Antibody Fv variants against Spore-associated protein A

Target, Spore-associated protein A from Streptomyces: MKSTRRTVTTAAALAALALSGTLAATAPASAATPTQYNGACGAGYDVIRATPIRSSQSTVAATTFVTFNSIAGKVCAVTVRTTPGARVFMEVTLDTWPYSSGEAREAGSFTSYAGPVYKDVPDDGQCLTWSGSIDVYYNSENGNCT

Starting Fv, its residues marked VH or VL and numbered sequentially along each chain: VH: QVQLQESGPGLVKPSETLSLTCTVSGFSISDGRYHWVRQAPGKGLEWLGVIAYDGRTVYNTPFTSRLTISVDTSKNQFSLKLSSVTAADTAVYYCARAEHGALDHWGQGTLVTVSS VL: EIVLTQSPDFQSVTPKEKVTITCRASQSVGTNLHWYQQKPDQSPKLLIKHAFRPHSGIPSRFSGSGSGTDFTLTINSLEAEDAATYYCQQASFYPSTFGQGTKLEIK

Modelled complex:
Amino acid sequence: MKSTRRTVTTAAALAALALSGTLAATAPASAATPTQYNGACGAGYDVIRATPIRSSQSTVAATTFVTFNSIAGKVCAVTVRTTPGARVFMEVTLDTWPYSSGEAREAGSFTSYAGPVYKDVPDDGQCLTWSGSIDVYYNSENGNCT
Amino acid sequence: QVQLQESGPGLVKPSETLSLTCTVSGFSISDGRYHWVRQAPGKGLEWLGVIAYDGRTVYNTPFTSRLTISVDTSKNQFSLKLSSVTAADTAVYYCARAEHGALDHWGQGTLVTVSS
Amino acid sequence: EIVLTQSPDFQSVTPKEKVTITCRASQSVGTNLHWYQQKPDQSPKLLIKHAFRPHSGIPSRFSGSGSGTDFTLTINSLEAEDAATYYCQQASFYPSTFGQGTKLEIK
């Protein structure tokens, strides 16, 4: 089922909900169309960061989402393509800093998303570090330090 | 251990094509991103372009009409061709491998002089 | 194109002193800002990646800070071997760009 990472992008009624769901209520810097989180991290994981991967100043090709499950004590990352299409290199990574807990990574040729990947929530004095790629484009951030 | 090595002619005549090859060892070229950067004598670093796993490229704006970056995965090599060169293209040319934009492995560089 | 402006262009420093080099971007690059050291007739060497993460094997006297548009490379106790030219690079947008360089010399 998930051998070829795919996002369900159909349903006209969901298209209207998808637009409201991409709001954008948390939209950061300007982007043409925000990428919507696809739920790949599973139940109980809520988005805490959305890091756009831009192919131009006005075009977001994909977004890396970091999610958190407070019950499981875990964080999860997924890189989701803005517009699914032909297979393209995609990547997601998640680790801790300044001491690595072992980078969690998925990379390959995908149509819609890379991941999910998981880490335990970091110990005191550490931060999360995450990155994503699509094609030649990438972005990375650090955050959620304790 | 990942290593990169530039090769190609060190002297190119004006109006001809500068052609360089970067040979990658210790790592498969189809897993990564590869860049060309140059440095004119006594000057700073200038980014030329990048090639990704699937052969897609992005070139620096002044070079879009003259620059071609390509990959040969069977030889674990990527290459640069710069057409219609002038003396302004005289520089040390570096190939490099990136990890999320950070150029963490560099070749030794090769000086290419454009002279008649 | 994102322009990176380094300061100072040149600095002559005494060993054991703290050195600070700045890089200002013409627009936000997040933390996708990297620092390189280049000695004469050598390839550039990655020092600090993603604004503040030391690359493997880099001495602890090197540190980086900043996000958005203002970034700093700090050499906490300068050693003679640190005489070099230092470059910042933004990799948030293509084309990737470098600062003009900061040359450090030892007094």
């Amino acid at each position: 089922m998930k051998s070829t990472r795919r996002t369900v992008t159909t349903a006209a009624a969901l298209a209207a909900l998808a637009l409201s769901g991409t709001l954008a209520a948390t939209a950061p810097a300007s982007a043409a169309t925000p990428t919507q989180y696809n739920g790949a991290c599973g139940a109980g994981y809520d988005v805490i960061r959305a890091t756009p991967i831009r192919s131009s100043q006005s075009t977001v090709a994909a977004t890396t989402f970091v999610t958190f499950n407070s019950i499981a004590g875990k964080v999860c990352a997924v890189t989701v393509r803005t517009t699914p299409g032909a297979r393209v290199f995609m990547e997601v990574t998640l680790d801790t800093w300044p001491y690595s807990s072992g980078e969690a990574r998925e990379a390959g040729s995908f149509t819609s998303y890379a991941g999910p990947v998981y880490k335990d929530v970091p110990d005191d004095g550490q931060c999360l570090t995450w990155s994503g790629s699509i094609d030649v484009y990438y972005n990375s951030e650090n955050g959620n330090c304790t | 251990q990942v290593q990169l090595q530039e090769s190609g002619p060190g002297l190119v005549k004006p109006s001809e094509t500068l052609s360089l090859t970067c040979t990658v060892s210790g790592f498969s070229i189809s897993d990564g991103r590869y860049h060309w950067v140059r440095q004119a004598p006594g000057k700073g670093l200038e980014w030329l372009g990048v090639i990704a796993y699937d052969g897609r490229t992005v070139y620096n704006t002044p070079f879009t009409s003259r620059l071609t970056i390509s990959v040969d995965t069977s030889k674990n090599q990527f290459s640069l061709k710069l057409s219609s060169v002038t003396a302004a293209d005289t520089a040390v040319y570096y190939c490099a491998r990136a990890e999320h934009g950070a150029l963490d492995h560099w070749g030794q560089g090769t000086l290419v002089t454009v002279s008649s | 194109e994102i322009v990176l402006t380094q300061s100072p262009d040149f600095q002559s420093v005494t060993p054991k002193e703290k050195v600070t080099i700045t890089c200002r971007a013409s627009q936000s690059v997040g933390t996708n800002l990297h620092w390189y050291q280049q000695k004469p007739d050598q390839s550039p060497k990655l020092l600090i990646k993603h604004a503040f993460r030391p690359h493997s094997g880099i001495p602890s006297r090197f540190s980086g800070s900043g996000s958005g548009t203002d970034f700093t490379l700090t050499i906490n106790s300068l050693e003679a071997e640190d005489a070099a030219t230092y470059y910042c690079q933004q990799a948030s947008f293509y084309p990737s760009t470098f600062g003009q360089g900061t040359k450090l010399e030892i007094k």

All structures and binding changes are computed rather than measured, reflecting how a structure prediction model rates each variant's interface.

1. The first variant combines VH R56S with VL F52I. VH Arg56 forms a salt bridge with target Asp135, while VL Phe52 rests against target Trp97 and Asn142. The variant is predicted to bind much more tightly and becomes the working design. Serine hydrogen-bonds to Asp135, isoleucine keeps both of the ring's partners, and the VL His50 backbone gains a bond to Asn142. Smaller side chains may let the loops settle better, though neither mutation can be credited alone.

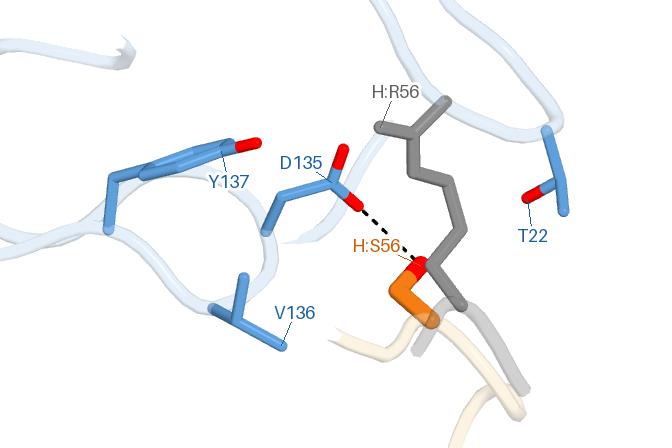
VH R56S near target Asp135, Val136 and Tyr137, with the old side chain gray, the new one orange and the target blue. Throughout, dashed lines are the polar contacts of just the one model drawn; the description keeps to bonds found in a majority of the models.

2. VH R33F accompanies VL I52F and A91S. VH Arg33 touches target Phe89 and Val136 and bonds to the Asp135 backbone; VL Ile52 meets Trp97 and Asn142, and VL Ala91 meets Tyr138. This combination scores far below the working design. Serine adds a bond to Tyr138, but VH Phe33 offers only packing. Losing arginine's hydrogen bond or restoring the bulky VL ring may be responsible.

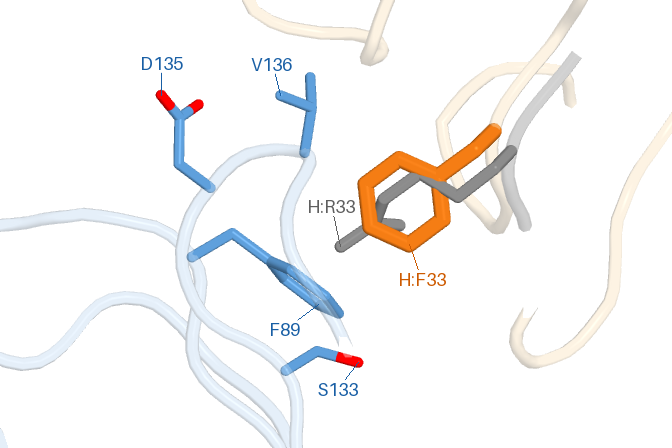
VH R33F beside target Phe89, Ser133, Asp135 and Val136.

3. VH G101F is paired with VL R53Q. The glycine only grazes target Tyr138, whereas the arginine lies against target Trp97 and Thr129 and hydrogen-bonds to Asn142. The pair is predicted to be strongly deleterious. Glutamine loses the Thr129 contact, and the new ring reaches Ser131, Tyr138 and Ser140. VH His100 gives up its bonds to Glu91 and Ser131, suggesting that the ring displaces a useful neighbor.

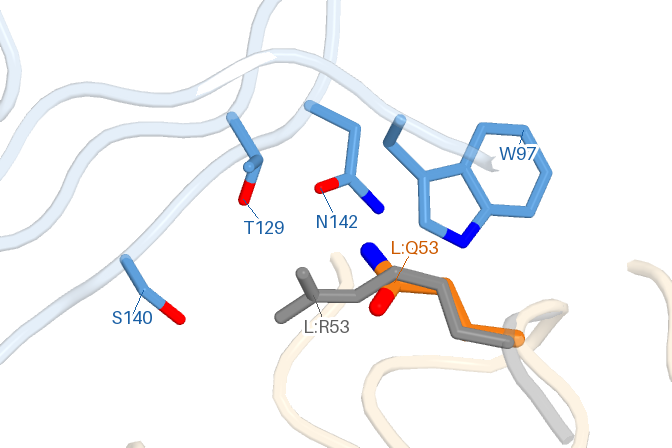
VL R53Q with target Trp97, Thr129, Ser140 and Asn142.

4. VH D31Y replaces the salt-bridge partner of target Arg105, and VL R53K exchanges the arginine on target Trp97. The variant ranks lower than the working design. Tyrosine contacts Phe89, while lysine stays on Trp97 and bonds to Thr129 and Asn142. The missing salt bridge may matter, as may arginine's flat guanidinium group, which suits an aromatic face.

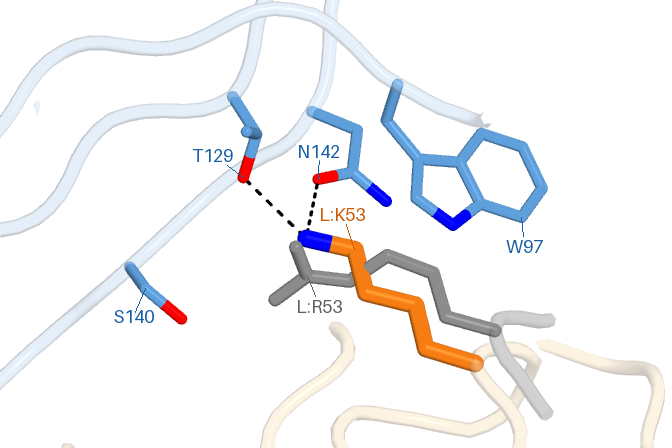
VL R53K near target Trp97, Thr129 and Asn142.

5. VL I52H, A91L and Y94F come together. The isoleucine contacts target Trp97 and Asn142, the alanine's backbone bonds to Tyr138, and the tyrosine lies along Val136 to Tyr138, bonding to the Val136 backbone. The variant underperforms in silico. Histidine retains only Trp97, leucine finds no stable contact, and phenylalanine lacks the bonding hydroxyl. A looser hold on this stretch of the target is a likely cause.

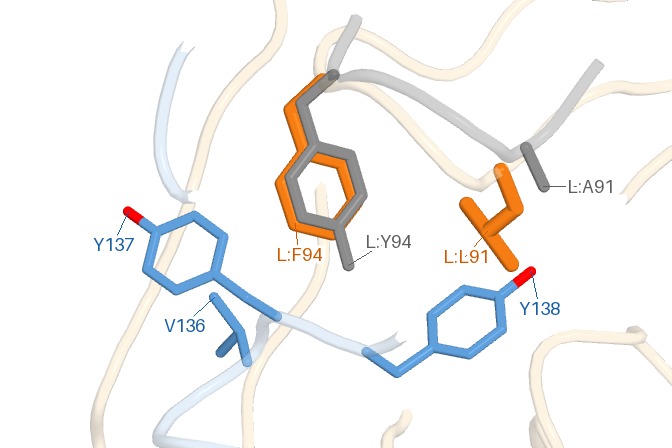
VL Y94F and A91L alongside target Val136, Tyr137 and Tyr138.

6. VH H100Q and VL N32T alter polar contacts. VH His100 hydrogen-bonds to target Glu91 and Ser131, and VL Asn32 to target Asn139 and the Ser140 backbone. The variant is predicted to bind more weakly. Glutamine bonds to Glu103 instead, while threonine keeps Asn139 and touches Tyr138 but loses the backbone bond. Polarity alone seems insufficient without the matching length and geometry.

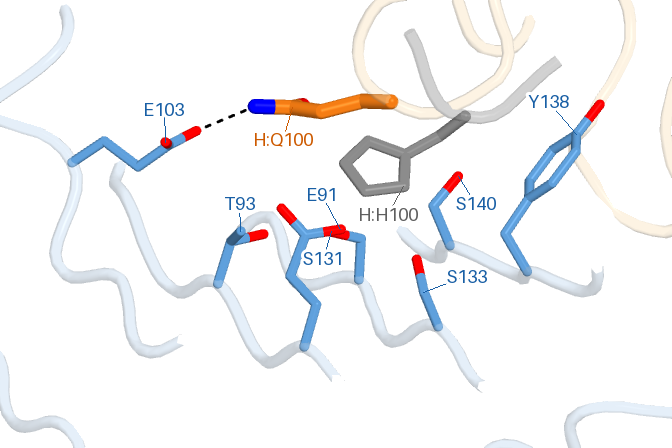
VH H100Q among target Glu91, Glu103, Ser131 and Tyr138.

7. VH S56P and VL R53H replace the serine bonded to target Asp135 and the arginine spanning target Trp97, Thr129 and Asn142. The result scores below the working design. Proline touches Asp135 but cannot donate a hydrogen bond; histidine bonds to Trp97 and Asn142 but leaves Thr129. Either loss could account for the decline.

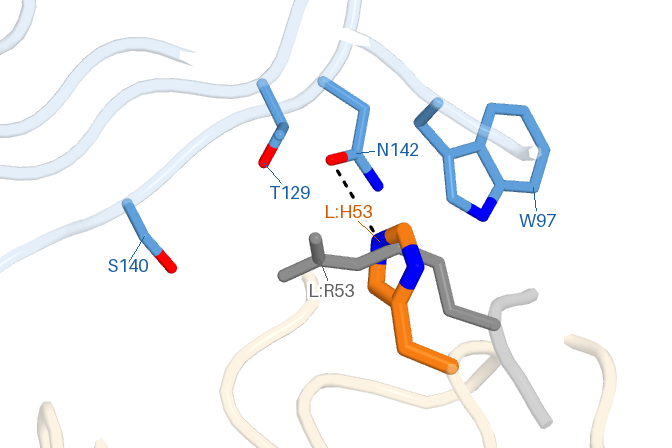
VL R53H beside target Trp97, Thr129, Ser140 and Asn142.

8. VH A52L and V58E join VL T31D. The alanine scarcely reaches target Val136, the valine leans on Tyr137, and the threonine skims Ser140 to Asn142. The set is predicted to be beneficial, and all three mutations enter the working design. Leucine reaches Phe89 and Asp135, glutamate adds a hydrogen bond to Tyr137, and aspartate bonds to the Asn142 backbone. These gains apparently outweigh placing VL Asp31 near the like-charged Glu141 and losing the salt bridge between VH Asp31 and Arg105.

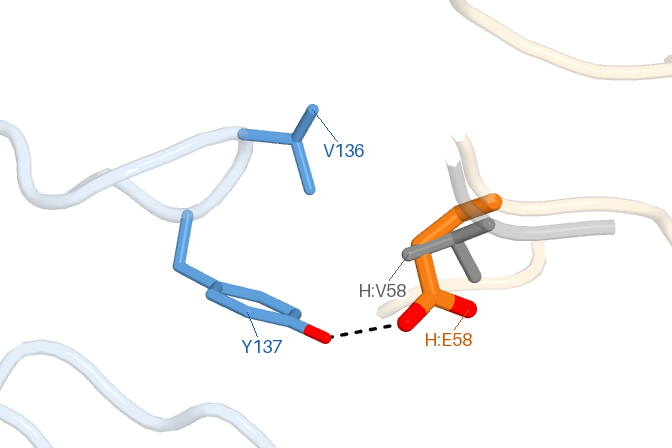
VH V58E next to target Val136 and Tyr137.

9. VH R33H is combined with VL R53E. VH Arg33 now bonds to target Ser133 and the Asp135 and Val136 backbones and touches Tyr138; VL Arg53 still covers Trp97, Thr129 and Asn142. The variant ranks far lower. Histidine keeps only a contact with Val136, and glutamate hardly meets Trp97. Both sites probably benefit from arginine's reach and hydrogen-bond donors.

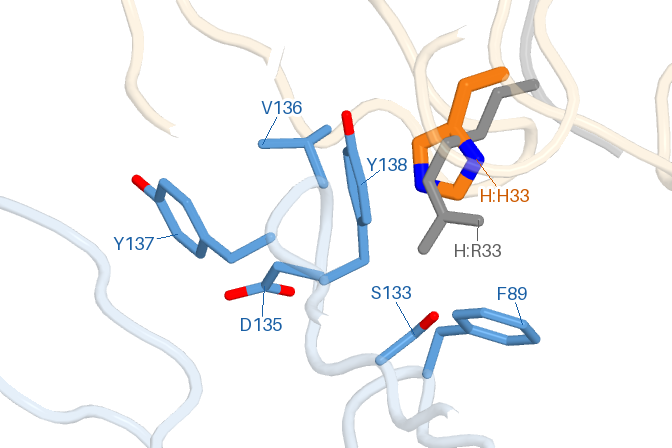
VH R33H with target Ser133, Asp135, Val136 and Tyr138.

10. VL I52Y and R53I change adjacent residues that both contact target Trp97 and Asn142. Predicted binding is much weaker. Tyrosine keeps both partners, but the new isoleucine touches only Trp97, and the Fv shifts on the target. A larger ring beside a residue stripped of its polar tip may unseat the loop.

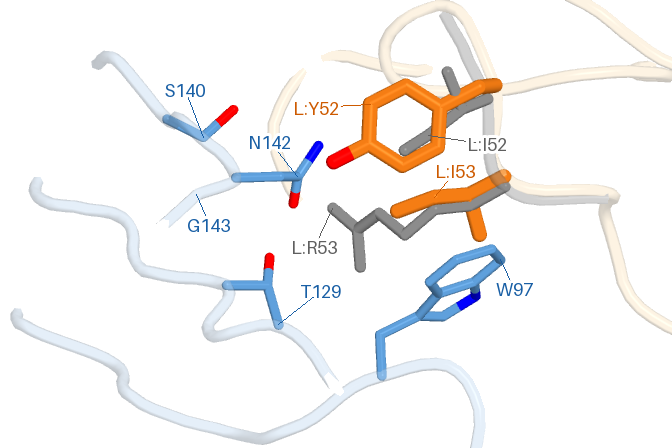
VL R53I and I52Y near target Trp97, Thr129 and Asn142.

11. VL S92L and F93L replace a serine without a persistent target contact and a phenylalanine lying against target Arg54 and Gln57. The variant outperforms the working design in silico and takes its place. VL Leu92 now packs against Asn139, and VL Leu93 preserves the ring's contacts. Added packing plausibly helps, including that gained by VH Arg33 with Phe89 and VH Val50 with Val136.

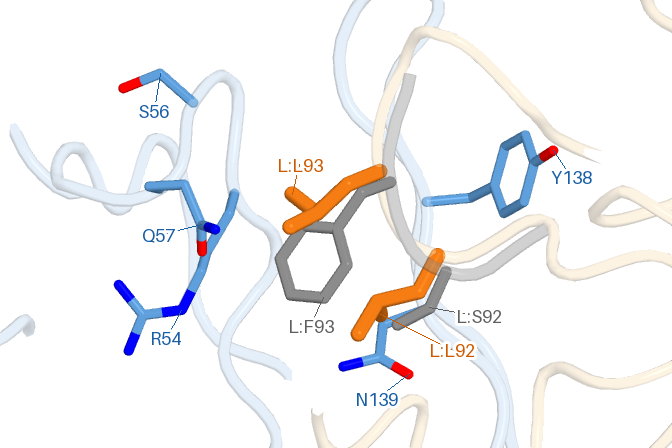
VL F93L and S92L beside target Arg54, Gln57 and Asn139.

12. VH Y53L and S56D are made with VL R53E. The tyrosine contacts target Phe89, the serine bonds to Asp135, and the arginine sits on Trp97. The combination is predicted to be strongly deleterious. The Fv cannot be placed reliably, so no contacts explain the result. Repulsion is one possibility, since the new aspartate would face Asp135.

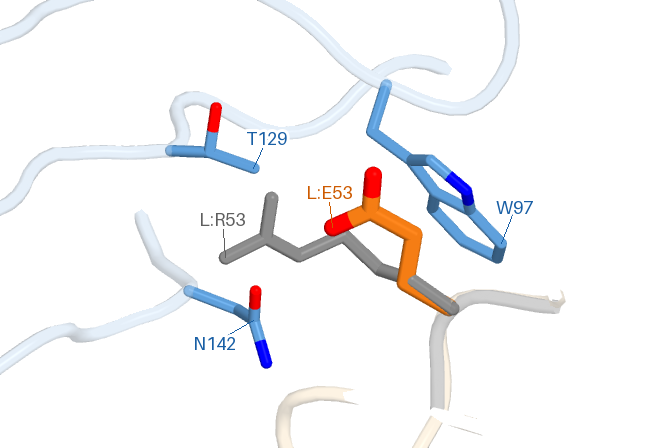
VL R53E laid onto the working design's pose, with target Trp97, Thr129 and Asn142.

13. VH S56L and VL R53H revisit the residues bonded to target Asp135 and Asn142, respectively. The variant ranks lower. Histidine retains all of arginine's partners, but leucine merely touches Asp135, and VH His100 loses Ser131. Those lost hydrogen bonds, or histidine's lack of a full positive charge, may explain the cost.

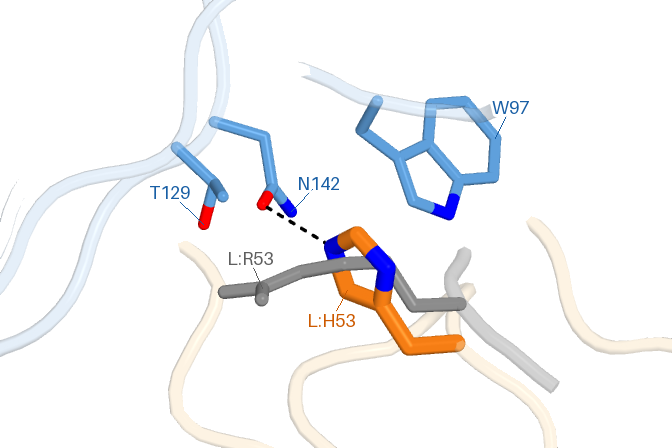
VL R53H with target Trp97, Thr129 and Asn142.

14. VH D31N and VL R53F replace the aspartate, once again paired with target Arg105, and the arginine over target Trp97. The variant scores far below the working design. Asparagine only brushes Arg105, and phenylalanine lies against Trp97 and Asn142 without hydrogen bonding. Packing apparently cannot make up for the lost charged and polar interactions.

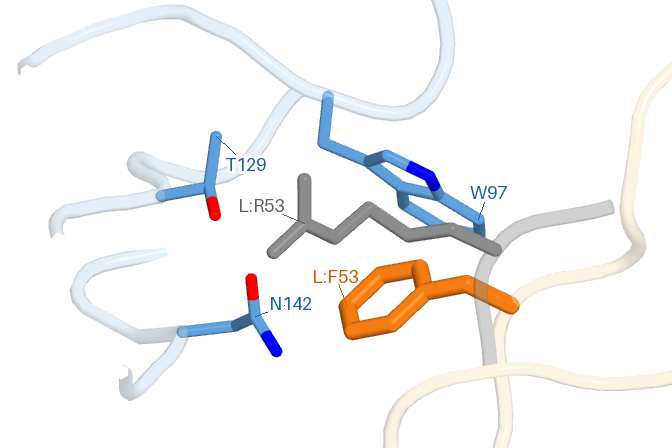
VL R53F near target Trp97, Thr129 and Asn142.

The best design is variant 11, which carries VH A52L, R56S and V58E with VL T31D, F52I, S92L and F93L. It is predicted to bind much more tightly than the starting Fv.

Final sequence: VH: QVQLQESGPGLVKPSETLSLTCTVSGFSISDGRYHWVRQAPGKGLEWLGVILYDGSTEYNTPFTSRLTISVDTSKNQFSLKLSSVTAADTAVYYCARAEHGALDHWGQGTLVTVSS VL: EIVLTQSPDFQSVTPKEKVTITCRASQSVGDNLHWYQQKPDQSPKLLIKHAIRPHSGIPSRFSGSGSGTDFTLTINSLEAEDAATYYCQQALLYPSTFGQGTKLEIK

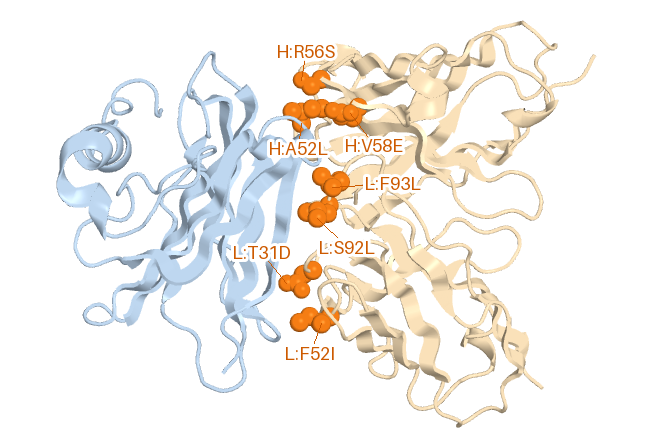
The final complex, with the target pale blue, the Fv pale orange and side chains that differ from the start as orange spheres.

The predictions favor a binder that hydrogen-bonds along target Asp135 to Asn142 while covering Phe89 and Trp97. Because mutations always come in groups, each positional preference is an inference. At Trp97, the favored pair is VL Ile52 and Arg53, a compact hydrophobic residue beside a long cationic donor. Every variant replacing that arginine ranks lower, those with lysine or histidine less severely.

The favored polar contacts come from VH Arg33, VL Tyr94 and VL Asn32 against the target backbone, VH His100 at Glu91 and Ser131, and VH Asp31 opposite Arg105. A small donor, VH Ser56, suits Asp135, and the acceptors VH Glu58 and VL Asp31 suit Tyr137 and the Asn142 backbone. Leucines at VH 52 and VL 92 add packing where there was little, and leucine suffices at VL 93. The predictions disfavor rings at VL 52, extra bulk at VH 101 or VL 91, and trading an established hydrogen bond for hydrophobic contact alone.